# Antibody mutations at the interface with a DUF4242 protein

The target was a DUF4242 domain-containing protein from unclassified Actinomycetota, possibly a single domain of it.

Target sequence: MPYFIDTHDQARGTYPTGIDVPGLAAFLPGFLEACAAEGVAVQTGYVNLEAGKITCITTGPDAEAVRRAHLAVGYVPDPEITQVSTISPADLFFPTPSA

Starting antibody Fv, with heavy (H:) and light (L:) chains each numbered sequentially: VH: DVQLQESGPSLVKPSQTLSLTCSVTGDSIEYGIWSWIRKFPGNRLEYMGYVYDDETSVYNPSLKSRISITRDTSKNQYYLDLNSVTTEDTATYYCANNNFDYWGQGTLVTVSA VL: DIVLTQSPATLSVTPGNSVSLSCRASQSVHKILHWYQQKSHESPRLLIKFAALLESGIPSRFSGSGSGTDFTLSINSVETEDFGMYFCQQFSKNRATFGGGTKLEIK

All structures and changes in binding described here were predicted by computation, and none was measured.

## The heavy-chain loops CDR-H1 and CDR-H2

Design 1 introduced H:Y31→G + H:Y50→F into the starting antibody, which served as the first baseline. H:Y31 in CDR-H1 lay against target residues R12, T14 and P79 (target residues carry no prefix), and H:Y50 in CDR-H2 rested on L71. Predicted binding was essentially unchanged, and the baseline was kept. The glycine only grazed G13, T14 and V76, while the phenylalanine preserved the contact with L71. Neither the ring at H:31 nor the hydroxyl at H:50 seemed essential, although opposing effects could have cancelled.

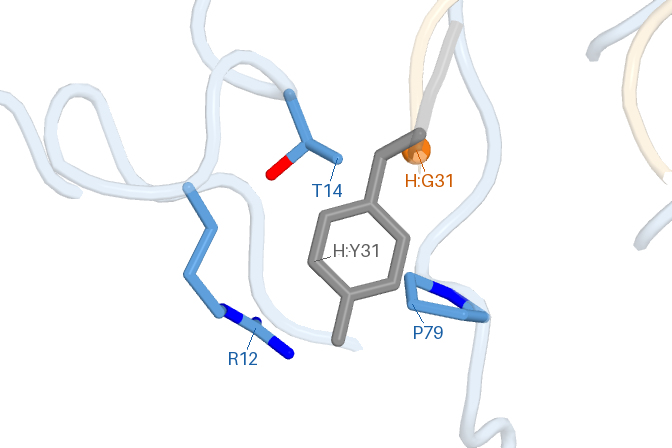
H:Y31→G beside target R12, T14 and P79, with the old side chain in gray, the new one in orange and the target's residues in blue. Each close-up shows one of several predicted models, with close polar atoms joined by dashes; the discussion ignores those that don't recur across predictions.

Design 2 combined H:D54→E + H:V58→H at CDR-H2 positions that had no consistent contact with the target. The pair was predicted to boost binding, and both mutations entered the baseline. Neither new side chain settled against the target, so the contacts did not explain the gain. An indirect effect on the loop was possible, but it could not be assigned to either mutation.

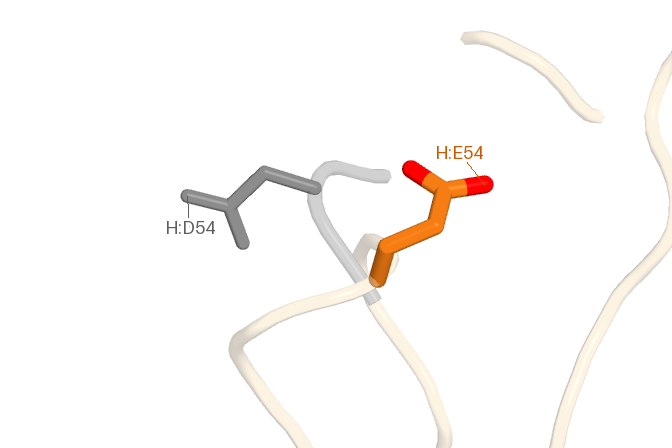
H:D54→E, with the old binder overlaid on the new pose and no target residue near enough to be drawn.

## The central interface around A72 and V73

Design 3 carried L:S92→W + L:N94→L in CDR-L3. L:S92 only brushed target A72, and L:N94 formed a backbone-to-backbone hydrogen bond with the same residue. Predicted binding was sharply reduced, and the pair was discarded. The tryptophan reached G30, E33, A34 and V73, while the leucine kept the backbone bond and leaned on L71 and A72. Elsewhere, however, L:H30 lost its packing with P29, L:I32 with G30, and L:F50 with A26. The added bulk may have pushed neighboring loops away from the target helix, costing more than the new contacts supplied.

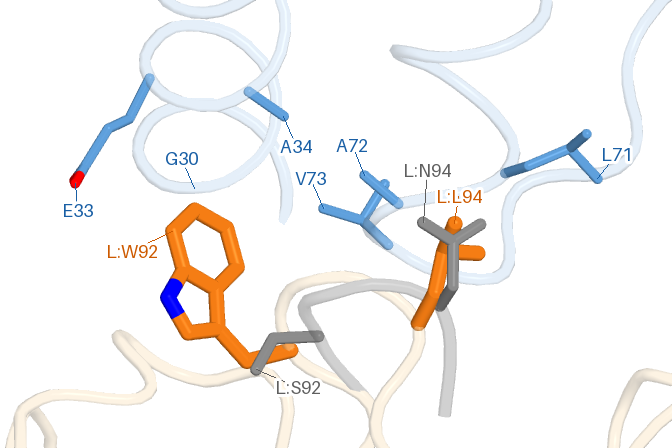
L:S92→W + L:N94→L among target G30, E33, A34, L71, A72 and V73.

Design 4 paired L:K49→N + L:S92→G. The framework residue L:K49 donated a hydrogen bond to the backbone of target T17, and L:S92 sat at the edge of A72. By the model, this design was less likely to bind, so the baseline stood. The shorter asparagine no longer engaged the target, and the glycine made only glancing contact with A72 and V73. Either the missing hydrogen bond or a more flexible CDR-L3 could have been responsible.

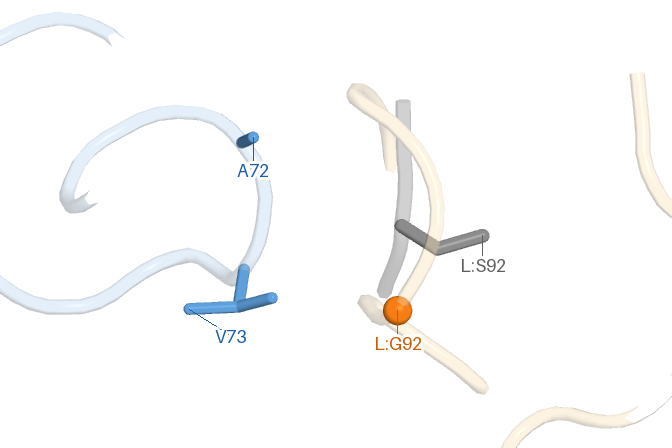
L:S92→G next to target A72 and V73.

Design 5 made the single mutation L:I32→M in CDR-L1, where the baseline's isoleucine lay against target G30 and V73. It was predicted to be advantageous and was carried forward. Methionine retained those contacts and also reached F27, which the isoleucine had touched in the starting model. Glycine leaves a shallow hollow on a helix surface, and a flexible, unbranched side chain probably fitted across G30 to the hydrophobic residues on either side better than a branched one.

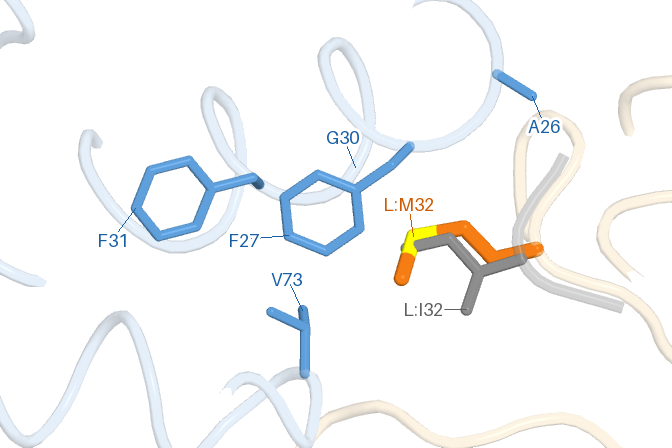
L:I32→M with target A26, F27, G30, F31 and V73.

In design 6, the mutations were H:F100→L + L:F91→W. H:F100 in CDR-H3 had no lasting contact with the target, whereas L:F91 in CDR-L3 covered A72, V73 and G74. The combination was expected to hurt binding and was not adopted. The leucine likewise stayed clear of the target. The tryptophan kept V73 and G74 and hydrogen-bonded to the L71 backbone, but no longer packed against A72. Its larger ring may have fitted less well, or the smaller residue at H:100 may have weakened support for the loops from within the antibody.

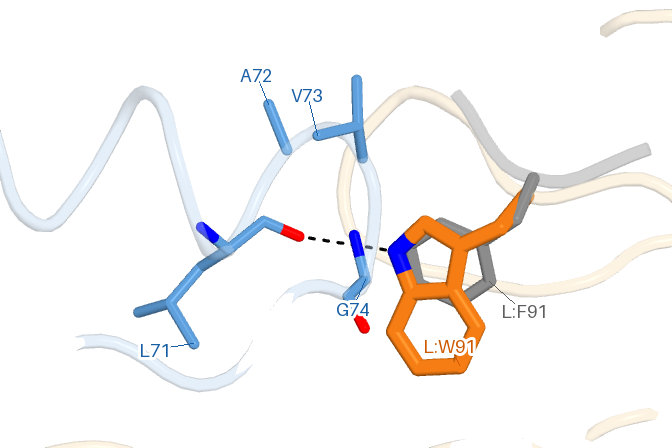
L:F91→W against target L71, A72, V73 and G74.

## The flanks of the interface

Design 7 tested H:Y52→T in CDR-H2. In the baseline, this tyrosine rested against target L71 and P77 and hydrogen-bonded to the P77 backbone. The mutation was predicted to be tolerated, with no clear gain, and the tyrosine was retained. Threonine only skimmed R67 and L71, but its neighbors engaged R67: H:D53 through a salt bridge and a backbone hydrogen bond, and H:T56 through a hydrogen bond. These polar interactions plausibly compensated for the missing ring.

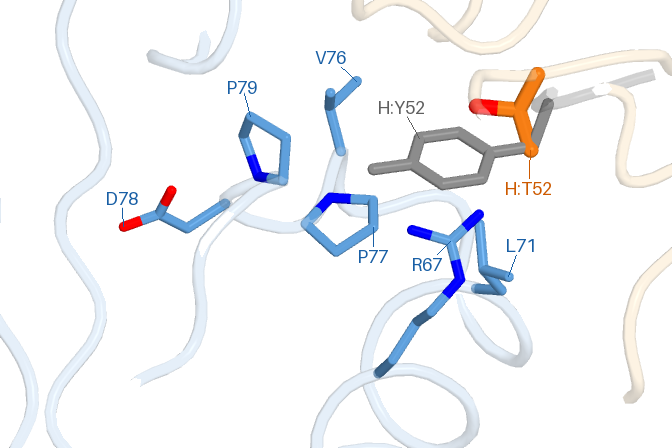
H:Y52→T near target R67, L71, V76, P77, D78 and P79.

Design 8 changed CDR-L2 with L:L53→N, replacing a leucine that sat on target P22. Predicted binding was reduced, and the baseline did not change. The asparagine formed a hydrogen bond with D20 in place of the proline contact, and H:Y50 lost its packing with L71. An exposed hydrogen bond must compete with water, so it was probably a poor exchange for covering the nonpolar proline ring.

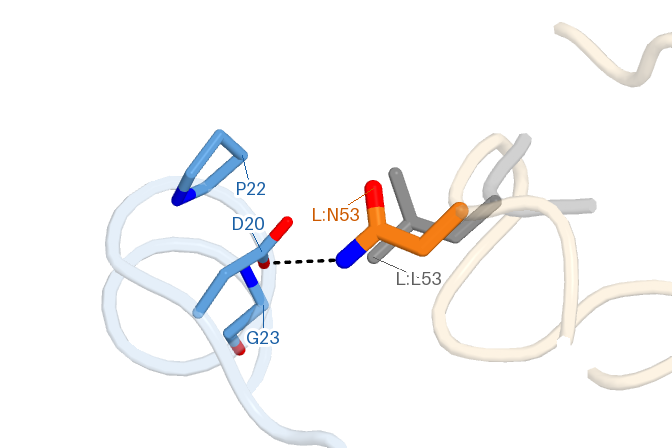
L:L53→N beside target D20, P22 and G23.

Design 9 brought together H:Y31→W + L:S92→G. The tyrosine contacted target R12, T14 and P79, and the serine lightly touched A72. This pair was predicted to be severely damaging and was set aside. The tryptophan kept R12 and P79 but not T14, the glycine just reached V73, and L:M32 lost its packing with G30. A new hydrogen bond from H:N98 to the G74 backbone and a salt bridge from L:K93 to E33 did not make up the difference. L:S92→G had also appeared in design 4, which cast suspicion on it, but a poorly fitting tryptophan could have contributed too.

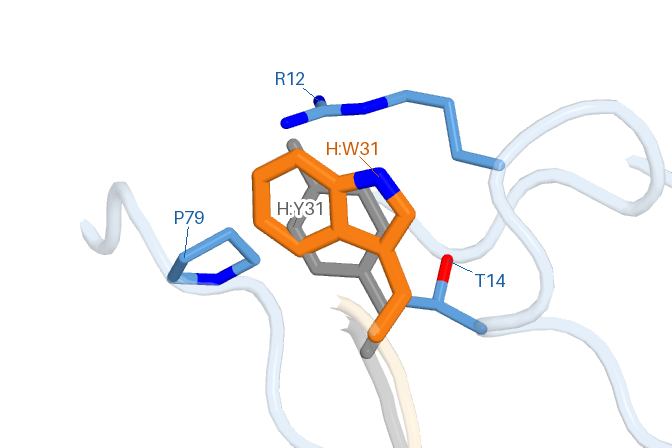
H:Y31→W with target R12, T14 and P79.

## The light-chain loops and the target helices

Design 10 enlarged neighboring side chains through L:M32→W + L:F91→Y. The methionine spanned target F27, G30 and V73, and the phenylalanine lay over A72, V73 and G74. The mutations were predicted to diminish binding, and neither was kept. Both new residues preserved these contacts, and the tryptophan added hydrogen bonds to the backbone of A26 and F27, so the contacts alone did not account for the decline. Crowding around V73 or partial burial of the tyrosine hydroxyl might have been the cost.

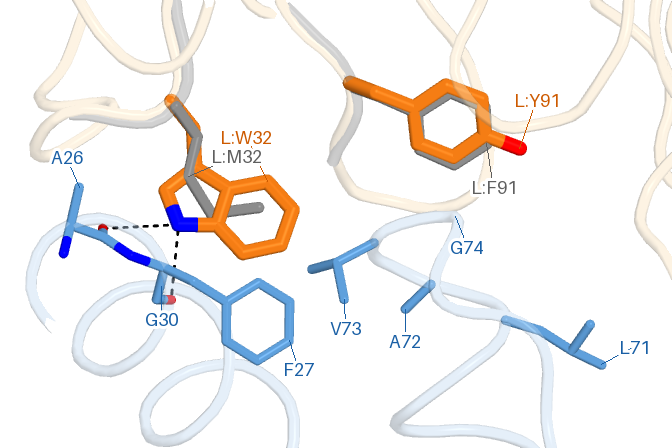
L:M32→W + L:F91→Y facing target A26, F27, G30, L71, A72, V73 and G74.

Design 11 placed adjacent tyrosines in CDR-L3 with L:F91→Y + L:S92→Y. The original phenylalanine met target A72, V73 and G74, while the serine scarcely reached A72. The model made this design less likely to bind, leaving the baseline in place. L:Y92 lay against G30 and hydrogen-bonded to E33, but L:Y91 no longer packed with A72, and L:K93 lost its backbone hydrogen bond to that residue. The loop seemed to have shifted off A72, although the responsible mutation was not isolated.

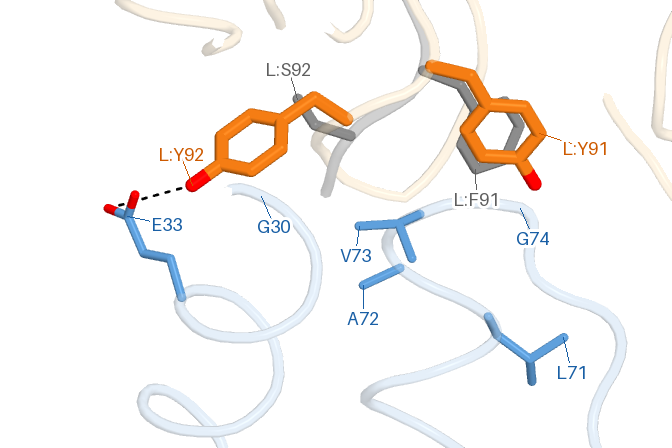
L:F91→Y + L:S92→Y with target G30, E33, L71, A72, V73 and G74.

Design 12 turned to L:F50→D in CDR-L2, where the phenylalanine ring contacted target A26 and F27. This mutation was expected to hurt binding and was dropped. Aspartate still touched A26 but did not reach F27. The likely penalty was the loss of aromatic packing, together with a charge placed against a nonpolar helix face.

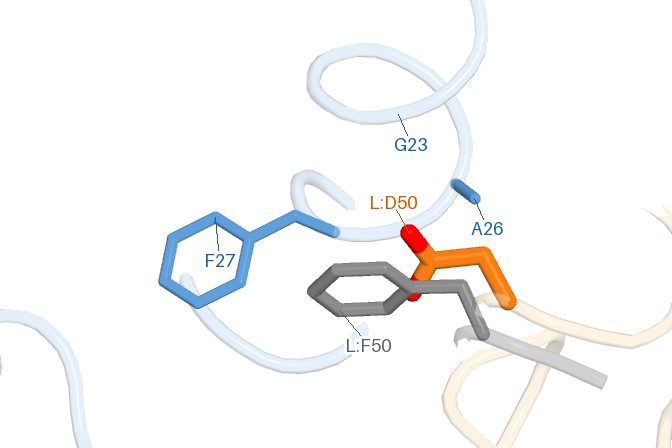
L:F50→D near target G23, A26 and F27.

Design 13 made the conservative mutation L:K93→R in CDR-L3, at a residue whose backbone hydrogen-bonded to the backbone of target A72. Predicted binding stayed about the same, and lysine remained in the baseline. Arginine preserved the bond, as might be expected for an interaction that did not involve the side chain.

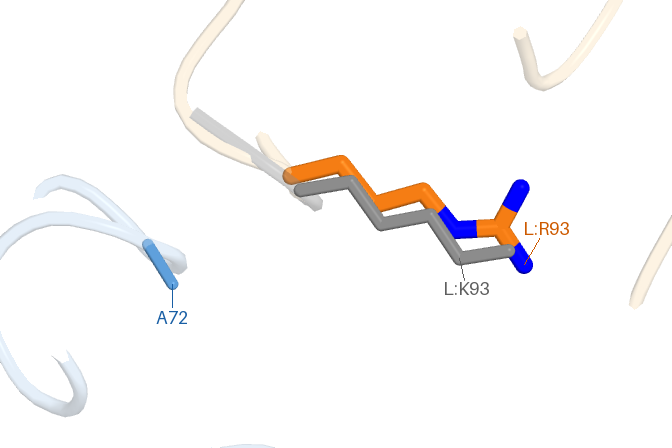
L:K93→R beside target A72.

Design 14 reversed the charge at that position with L:K93→D, again replacing the lysine whose main chain held target A72. Aspartate was predicted to be tolerated, without an advantage that would change the baseline. The backbone bond persisted. With positive and negative side chains faring alike, this position appeared to contribute mainly through its main chain.

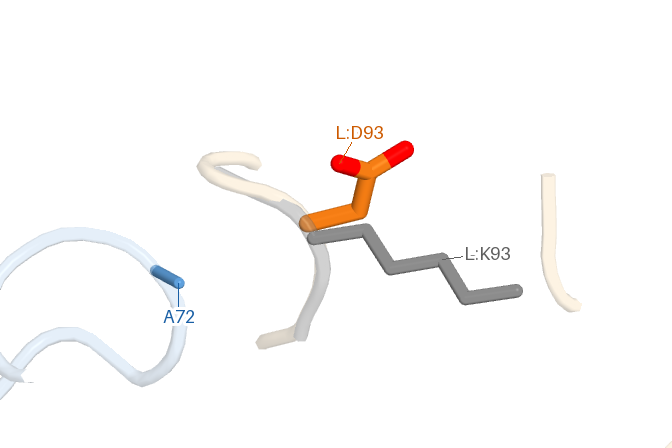
L:K93→D beside target A72.

## The heavy chain near G13 and R67

Design 15 joined H:G32→Q + L:K93→R. The CDR-H1 glycine made slight contact with target V76, and the lysine shared its backbone bond with A72. Predicted binding was effectively unchanged, and the baseline was retained. The glutamine hydrogen-bonded to the G13 backbone, while the arginine maintained the bond to A72. Since L:K93→R had been neutral alone, the glutamine's new bond apparently added little, perhaps because it merely replaced a bond to water.

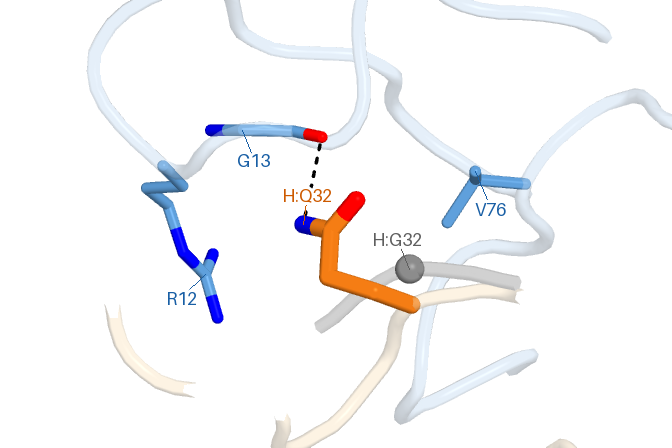
H:G32→Q near target R12, G13 and V76.

Design 16 introduced H:Y52→R, removing the tyrosine that lay on target L71 and P77 and hydrogen-bonded to the P77 backbone. The mutation was predicted to diminish binding greatly and was not kept. Arginine still touched L71 but brought its positive charge close to R67. H:I33 and H:Y50 both lost their packing with L71, and L:F91 lost its packing with A72. Because threonine had been tolerated here, loss of the ring alone was an unlikely explanation. Repulsion from R67, with disruption of the nearby packing, fitted both results better.

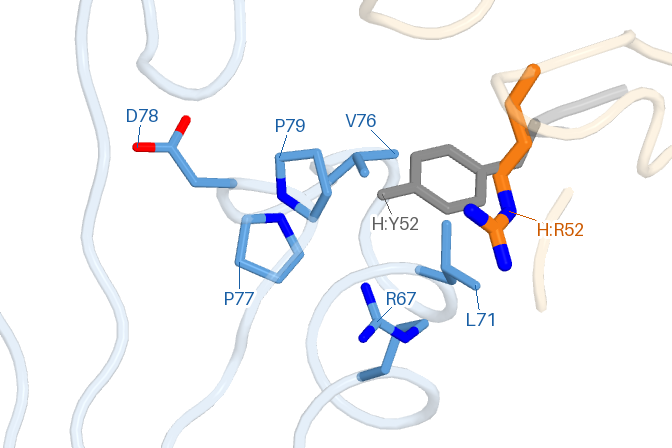
H:Y52→R near target R67, L71, V76, P77, D78 and P79.

## The complete interface

The best design overall was design 5, which carried H:D54→E + H:V58→H + L:I32→M. Its predicted binding was greatly improved over that of the starting antibody, and its interface was modelled with confidence.

Final sequence: VH: DVQLQESGPSLVKPSQTLSLTCSVTGDSIEYGIWSWIRKFPGNRLEYMGYVYDEETSHYNPSLKSRISITRDTSKNQYYLDLNSVTTEDTATYYCANNNFDYWGQGTLVTVSA VL: DIVLTQSPATLSVTPGNSVSLSCRASQSVHKMLHWYQQKSHESPRLLIKFAALLESGIPSRFSGSGSGTDFTLSINSVETEDFGMYFCQQFSKNRATFGGGTKLEIK

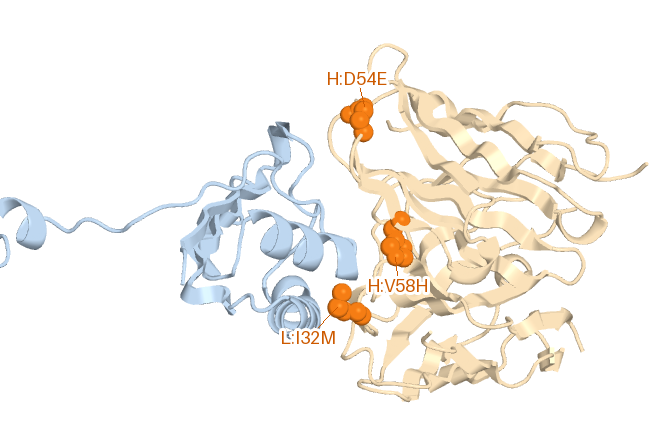
The whole final complex, with the target in pale blue, the binder in pale orange and the side chains that differ from the start as orange spheres.

The predictions favored nonpolar coverage of the target's helices. On the light chain, this meant a flexible hydrophobic methionine at L:32 across F27, G30 and V73, an aromatic ring at L:50 against A26 and F27, and leucine at L:53 over P22. L:H30 added a hydrogen bond to E33. In CDR-L3, the preferred arrangement kept phenylalanine at L:91, a small serine at L:92, and backbone bonds from L:93 and L:94 to A72. Every design that altered L:91 or L:92 had reduced predicted binding, though each also carried another mutation. Charge at L:93 mattered little.

On the heavy chain, H:I33, H:Y50 and H:Y52 surrounded L71, and H:I33 and H:N98 covered V76. Tyrosine and threonine both suited H:52, and the H:E54 and H:H58 pair was favored for reasons the contacts did not reveal. The predictions argued against positive charge near R67, polar replacements over P22 or F27, and extra bulk around A72 and V73, even when these brought new hydrogen bonds.